The target is the N-terminal Rossmann domain sequence of a protein from Bacillaceae, annotated as related to ketol-acid reductoisomerase (KARI). Its binding site combines a largely hydrophobic strand near the end of the chain with neighbouring helices and loops.

Target sequence: MIKQRDSEDLIHLYFRNKTVAIIGYDEQGYQHAKKLREMNAEVLVVLREGTEDVHWKKEGFEVISVWEAVDRAHILQVW

Starting binder, a 66-residue minibinder: QSFLEILSKRFKKLKELEKNGLLGEGVIVVFIPYSSEEKRKEAEKIVEEIEKFAKEKGDKVIIINQ

In silico complex, binder last:
Amino acid sequence: MIKQRDSEDLIHLYFRNKTVAIIGYDEQGYQHAKKLREMNAEVLVVLREGTEDVHWKKEGFEVISVWEAVDRAHILQVW
Amino acid sequence: QSFLEILSKRFKKLKELEKNGLLGEGVIVVFIPYSSEEKRKEAEKIVEEIEKFAKEKGDKVIIINQ
């Protein structure tokens, strides 16, 4: 087992019991949300006012308000 | 910067905060970008909303620029 793999396992263990809200609507935010879900984090998405949510929902993400993100998330990440 | 590199840095920061006793119930950690003046200004508007709602809940907000 290599040192790099052990380090990544610790990151996975940390995030898998966390609720993370991704706030924003760019491609970097989208890719990060997918990565966190691969790590079994609960991922919530906040889109800017007027942003269509269809493709996020098609990928299985729950789209919420900023208030709900503050209510439910341990970690908020703005992109 | 790869997404794994960003996540690793944020993980390390979160572990640092835990070690120092700064995380727990009623604490929200917010990571914001430094990438451009326009994104920074936009992030500040969102942070203002986050802080407003956190105050209504009685939660503490920790802002990390990473």

Nothing here is measured in a laboratory: structures and outcomes alike are computed. Each variant mutates the incumbent, the best binder so far, and is compared with it. Initially, the binder's first helix lies against the target's Tyr14 region, its strand pairs with the target's strand around Leu76, and its second helix reaches from the target's Asp26 to Asp71.

Problem: Do methionine in place of Phe11, phenylalanine in place of Lys15 and threonine in place of Phe31 improve predicted binding?

Solution: No, they make it far worse. The two first-helix replacements still touch the target's helix. On the strand, Thr31 keeps the backbone hydrogen bonds but loses the ring's packing against the target's Ile75 and Gln77, and binder Arg10 loses its hydrogen bond to that glutamine. A small polar side chain may cover this surface poorly.

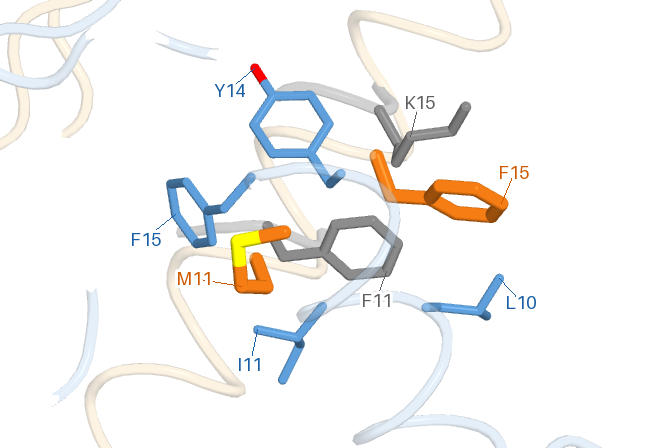
Methionine in place of Phe11 and phenylalanine in place of Lys15 near target Leu10, Ile11, Tyr14 and Phe15, with old side chains gray, new ones orange and target residues blue. Dashes in these pictures mark polar contacts in a single prediction; the text goes by what most predictions agree on, which may be fewer bonds.

Problem: Is a stronger partner predicted with tyrosine in place of Arg10, phenylalanine in place of Val30, glutamine in place of Lys39 and leucine in place of Phe53?

Solution: No, a far weaker one. The original residues meet the target's Gln77, Leu76, Asp26 and Trp67 region, respectively. The variant cannot be placed reliably, so the loss cannot be traced to any one mutation.

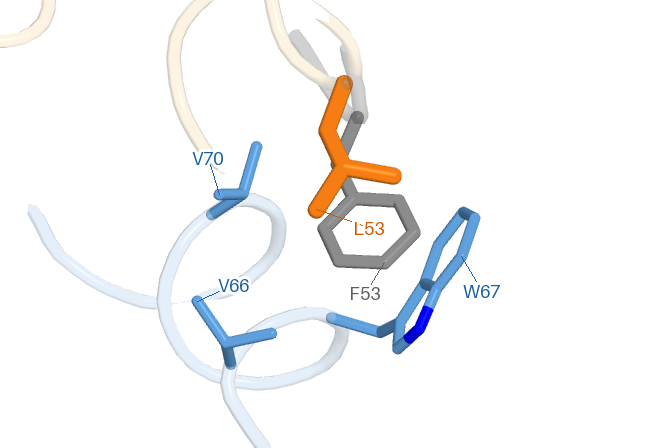
Leucine in place of Phe53, near target Val66, Trp67 and Val70.

Problem: With valine in place of Phe31 and isoleucine in place of Lys57, is the binder expected to attach better?

Solution: No, far less well, and its position is uncertain. Valine offers the target's Ile75 less surface than a ring does. Isoleucine cannot reproduce Lys57's salt bridge to the target's Asp71 or its hydrogen bonds to the nearby backbone. Either could matter.

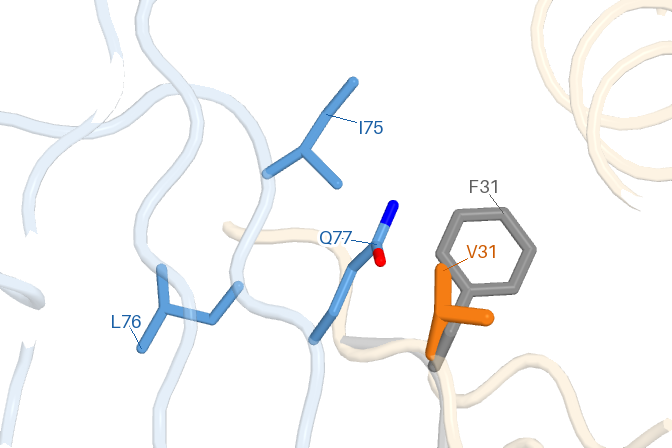
Valine in place of Phe31, near target Ile75, Leu76 and Gln77.

Problem: Gain, loss or no change from lysine in place of Glu18 and aspartate in place of Glu42?

Solution: A predicted loss. In the first helix, Lys18 gives up the hydrogen bond and packing with the target's Tyr14, and binder Lys15 loses that ring too. In the second, the shorter Asp42 only grazes the target's Arg48, where glutamate forms a salt bridge.

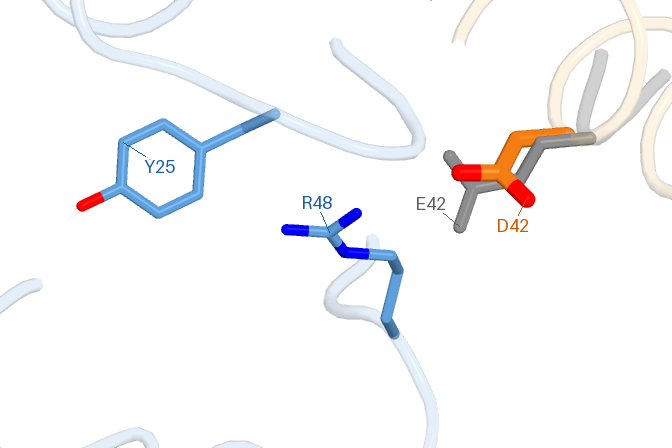
Aspartate in place of Glu42, near target Tyr25 and Arg48.

Problem: Do tyrosine in place of Phe31 and arginine in place of Lys39 improve modelled binding?

Solution: No, they make it worse. Tyr31 keeps the strand pairing but no longer packs against the target's Ile75, perhaps because its hydroxyl is awkward to accommodate. Arg39 retains the salt bridge to the target's Asp26 while approaching the like-charged Arg48. Binder Val30 also loses the target's Leu76.

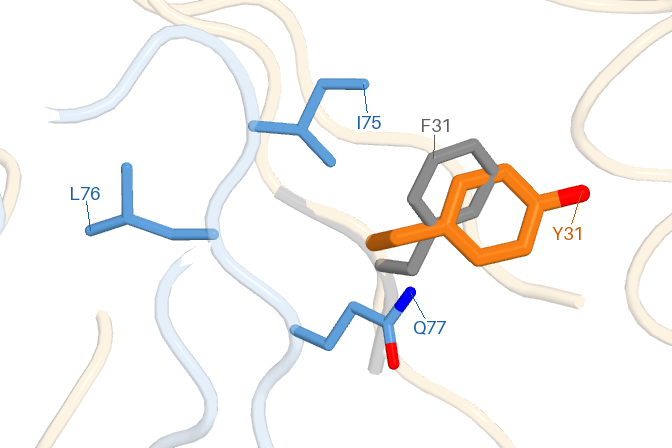
Tyrosine in place of Phe31, near target Ile75, Leu76 and Gln77.

Problem: Do leucine in place of Phe11 and aspartate in place of Glu42 give the target a stronger predicted partner?

Solution: No, an equivalent one, so the incumbent stays. Leu11 covers the target's Leu10, Ile11 and Tyr14 as phenylalanine does, suggesting that hydrophobic bulk suffices here. This time Asp42 keeps the salt bridge to the target's Arg48, so shortening this acid need not break it.

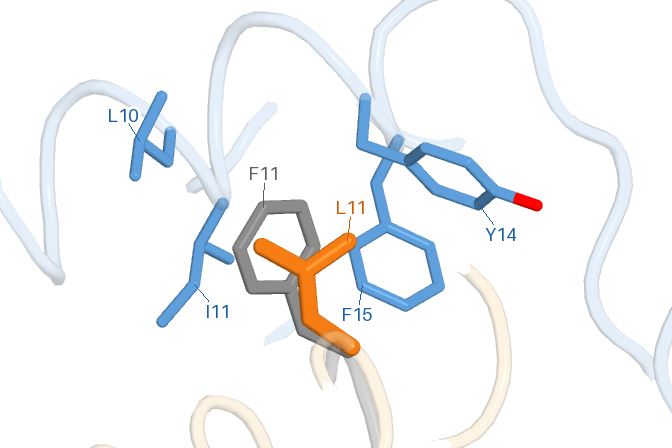
Leucine in place of Phe11, near target Leu10, Ile11, Tyr14 and Phe15.

Problem: After threonine in place of Leu7, leucine in place of Phe31 and methionine in place of Lys39, is attachment predicted to improve?

Solution: No, the binder attaches less well. Leu31 preserves the ring's contacts, but Met39 cannot form a salt bridge with the target's Asp26. In the first helix, Thr7 no longer reaches the target's Leu36 and Met39, and binder Arg10 parts from the target's Gln77. Thinner packing along this helix is a plausible cause.

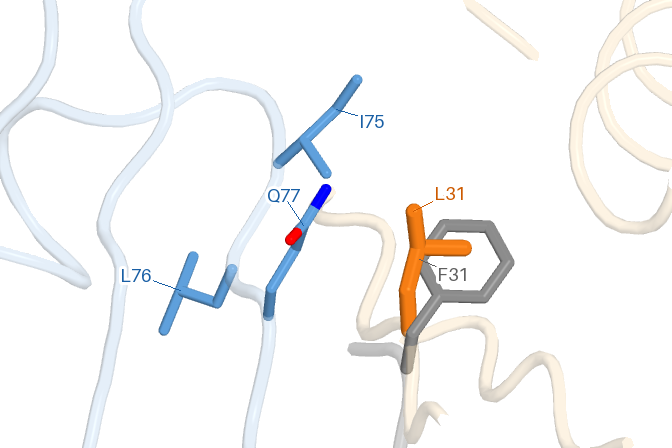
Leucine in place of Phe31, near target Ile75, Leu76 and Gln77.

Problem: Gain, loss or no change from methionine in place of Glu42 and glutamine in place of Lys57?

Solution: A large predicted loss. The second helix gives up its salt bridges to the target's Arg48 and Asp71, neither neutral replacement holds a steady contact, and the binder shifts position. These charge pairs may together keep the helix aligned.

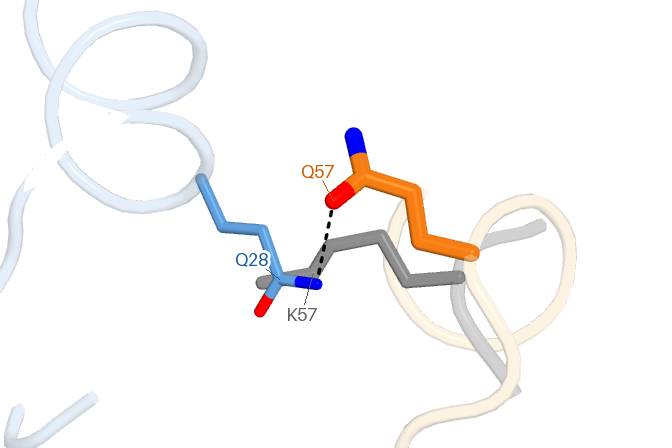
Glutamine in place of Lys57, near target Gln28, with the incumbent overlaid on the variant's pose.

Problem: Do arginine in place of Lys39 and asparagine in place of Glu56 improve computed binding?

Solution: No, they are roughly neutral and are not kept. Arg39 again pairs with the target's Asp26 close to Arg48, while Asn56 gives up only a glancing contact with the target's Trp67. Since arginine is tolerated here, Tyr31 becomes the likelier cause of their earlier joint loss.

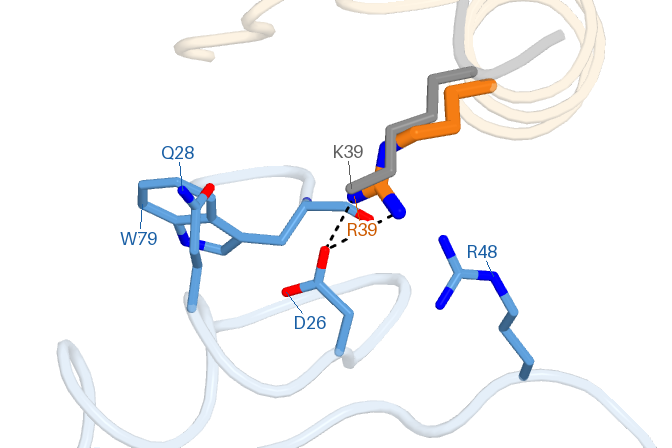
Arginine in place of Lys39, near target Asp26, Gln28, Arg48 and Trp79.

Problem: Is a stronger partner expected with tryptophan in place of Leu14, arginine in place of Lys39, isoleucine in place of Glu42 and methionine in place of Lys57?

Solution: No, a far weaker one, with no dependable placement. Leu14 sits among the target's Tyr14, Phe15 and Ile75, where tryptophan may be too bulky. The charges facing the target's Arg48 and Asp71 are also removed again, which could be explanation enough.

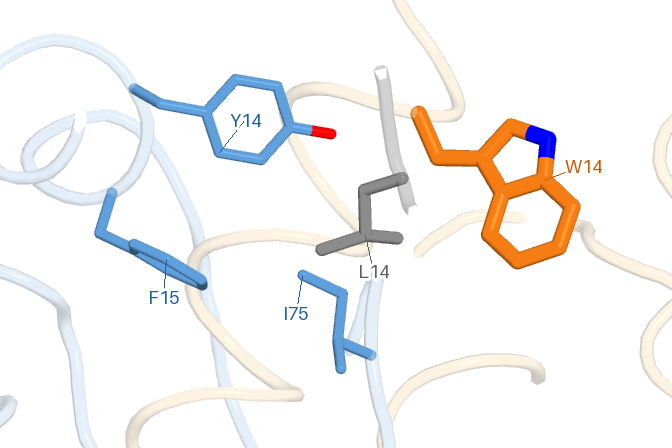
Tryptophan in place of Leu14, near target Tyr14, Phe15 and Ile75, with the variant overlaid on the incumbent's pose.

Problem: With methionine in place of Leu4 and leucine in place of Ala43, does the modelled binder attach better?

Solution: Yes, and this variant becomes the incumbent. Leu4 has no steady contact, whereas the longer, flexible Met4 reaches the target's Glu8 and Ile11, possibly securing the start of the first helix. Leu43, like alanine, only brushes the target's Val78. Binder Lys39 gains a hydrogen bond to the backbone of the target's Trp79, while binder Glu18 loses its bond to the target's Tyr14.

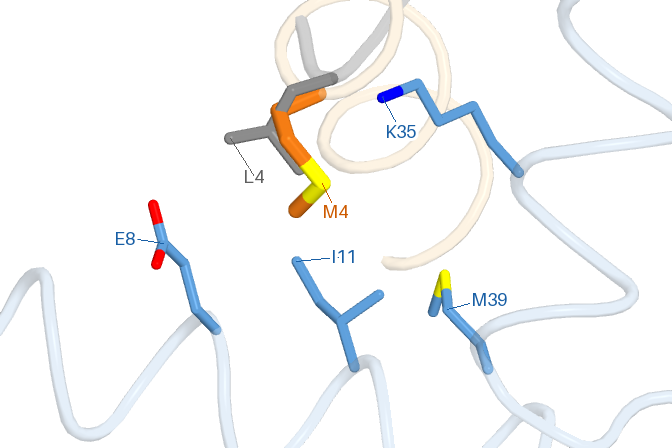
Methionine in place of Leu4, near target Glu8, Ile11, Lys35 and Met39.

Problem: Gain, loss or no change from arginine in place of Leu23, valine in place of Ile46 and leucine in place of Ala54?

Solution: A large predicted loss, leaving the binder's position unresolved. Ile46 packs against the target's Ile23, which valine may struggle to reach. Leu23, in a loop, and Ala54, in the second helix, hardly meet the target, so their replacements might disturb the binder's own fold. The contacts do not settle it.

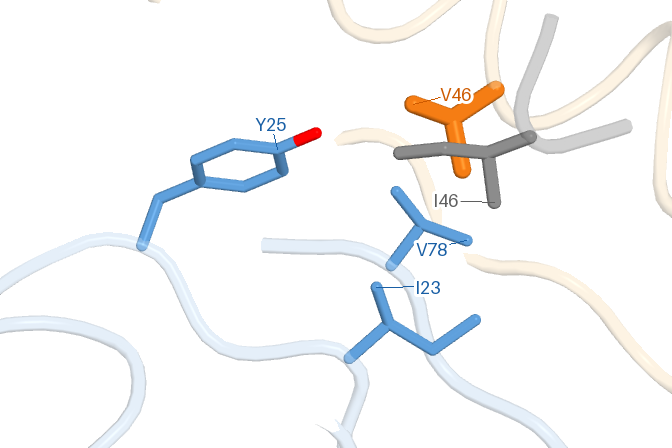
Valine in place of Ile46, near target Ile23, Tyr25 and Val78.

Problem: Do phenylalanine in place of Met4, alanine in place of Ser8, proline in place of Val27 and methionine in place of Phe53 improve predicted binding?

Solution: No, they make it far worse, and no trustworthy complex emerges. Ser8 and Val27 only skim the target, but proline lacks a backbone amide hydrogen and could distort the binder's strand. Met4's contacts and Phe53's packing on the target's Val66, Trp67 and Val70 are also at risk.

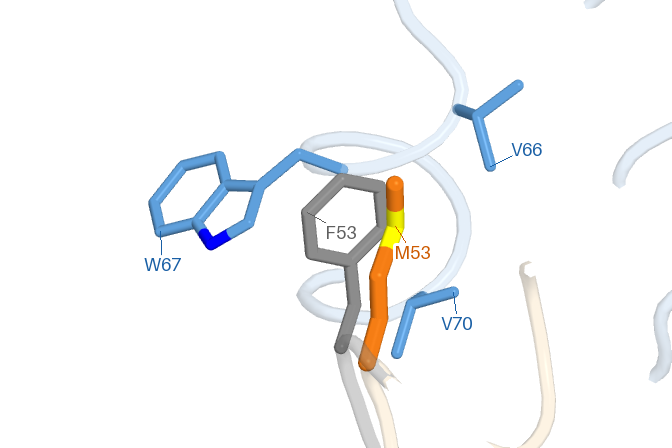
Methionine in place of Phe53, near target Val66, Trp67 and Val70.

Problem: Do aspartate in place of Phe3, leucine in place of Lys39 and threonine in place of Asp59 make a stronger predicted partner?

Solution: No, an equivalent one, and the incumbent stands. Phe3 covers the target's His32, Lys35, Leu36 and Met39, while Asp3 touches only the lysine. Binder Met4 and Leu7 pick up the target's Lys35 and His32, perhaps compensating. Neither Leu39 nor Thr59 holds a contact, so Lys39's hydrogen bond appears dispensable.

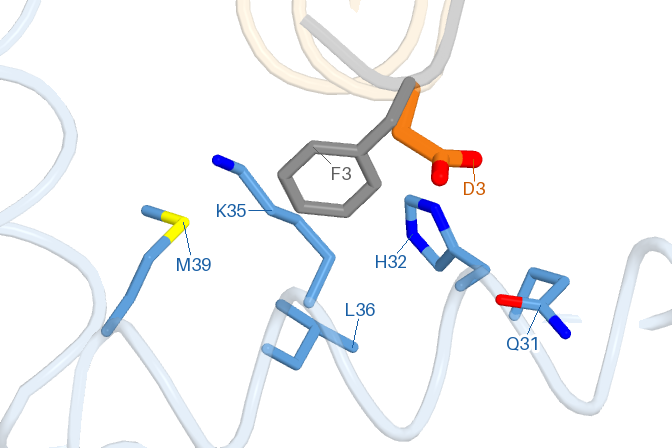
Aspartate in place of Phe3, near target His32, Lys35, Leu36 and Met39.

Problem: Is better attachment predicted after histidine in place of Lys13, valine in place of Ile32, leucine in place of Phe53 and lysine in place of Glu56?

Solution: No, the binder attaches less well. Binder positions 13 and 56 stay off the interface, and Val32 loses the target's Val78. Leu53 still meets the target's Val66, Trp67 and Val70, though a smaller side chain may cover them less fully.

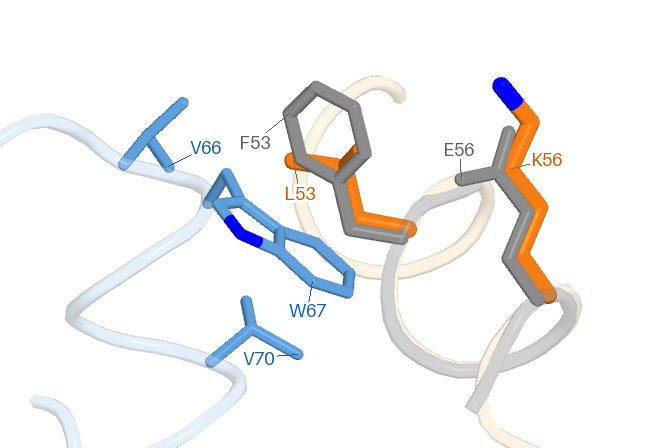
Leucine in place of Phe53 and lysine in place of Glu56, near target Val66, Trp67 and Val70.

Problem: Gain, loss or no change from valine in place of Ile32, tyrosine in place of Pro33 and isoleucine in place of Asp59?

Solution: A predicted gain, and all three mutations carry forward. Pro33 simply rests on the target's Val78. Tyr33, which has the amide hydrogen proline lacks, forms a backbone hydrogen bond with that residue and lays its ring against the target's Gln28 and Trp79. Val32 keeps its contact this time, and in a loop, Ile59 replaces an acid and packs on the target's acidic Asp71. Longer strand pairing probably helps, though no mutation is tested alone.

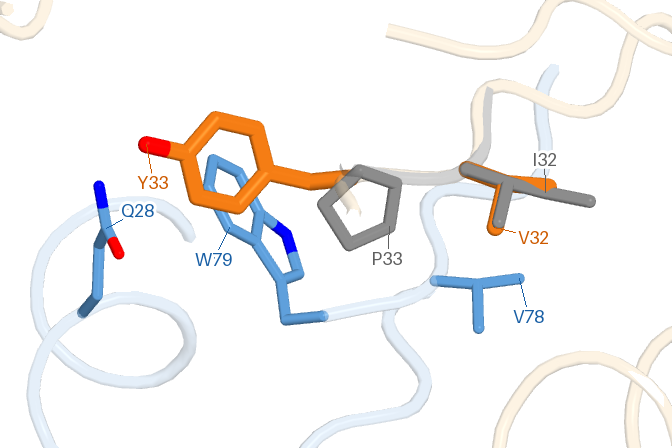
Tyrosine in place of Pro33 and valine in place of Ile32, near target Gln28, Val78 and Trp79.

Problem: Do glutamine in place of Asn20, valine in place of Ile28, arginine in place of Lys41 and leucine in place of Glu49 improve modelled binding?

Solution: Yes, and all four are kept. On the strand, Val28 trades the target's Val70 and Ala73 for Ile75 while retaining Leu76. In the second helix, Leu49 touches the target's Val66 as glutamate does, but is plausibly a better match for that nonpolar residue. Gln20 and Arg41, like their predecessors, make no lasting contact.

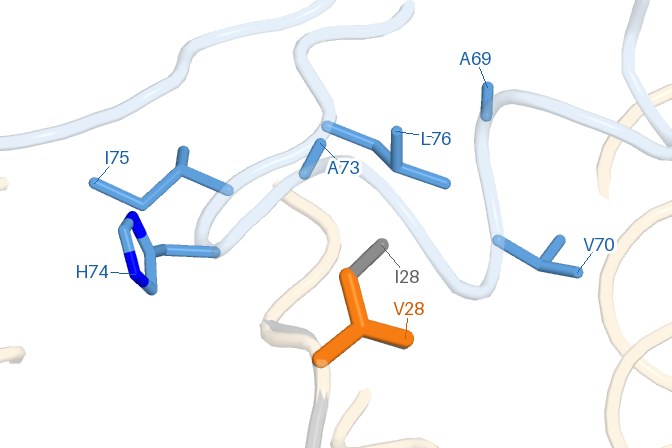
Valine in place of Ile28, near target Val70, Ala73, Ile75 and Leu76.

This last incumbent is the best design overall, with a confidently modelled interface and predicted binding far better than the starting binder's.

Final binder: QSFMEILSKRFKKLKELEKQGLLGEGVVVVFVYYSSEEKRRELEKIVELIEKFAKEKGIKVIIINQ

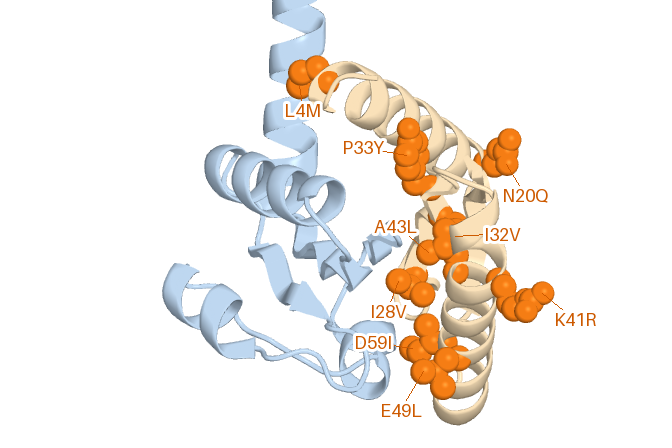
The whole final complex, with the target pale blue, the binder pale orange and side chains that differ from the start shown as orange spheres.

The predictions favor a binder strand paired with the target's His74, Leu76 and Val78, with phenylalanine at binder position 31 and tyrosine at 33. In the first helix, they favor hydrophobic side chains at 4, 7, 11 and 14 against the target's Ile11, Tyr14 and Phe15, with Arg10 reaching the target's Gln77. In the second, they favor Ile46 against the target's Ile23 and Leu49 and Phe53 over its Val66 region, flanked by an acid at 42 for the target's Arg48 and lysine at 57 for its Asp71. Binder positions 3 and 39 look more forgiving.

The predictions discourage replacing binder Phe31, Phe53 or Lys57, or removing the charge at 42. Every variant that does so fares worse, although each also carries other mutations.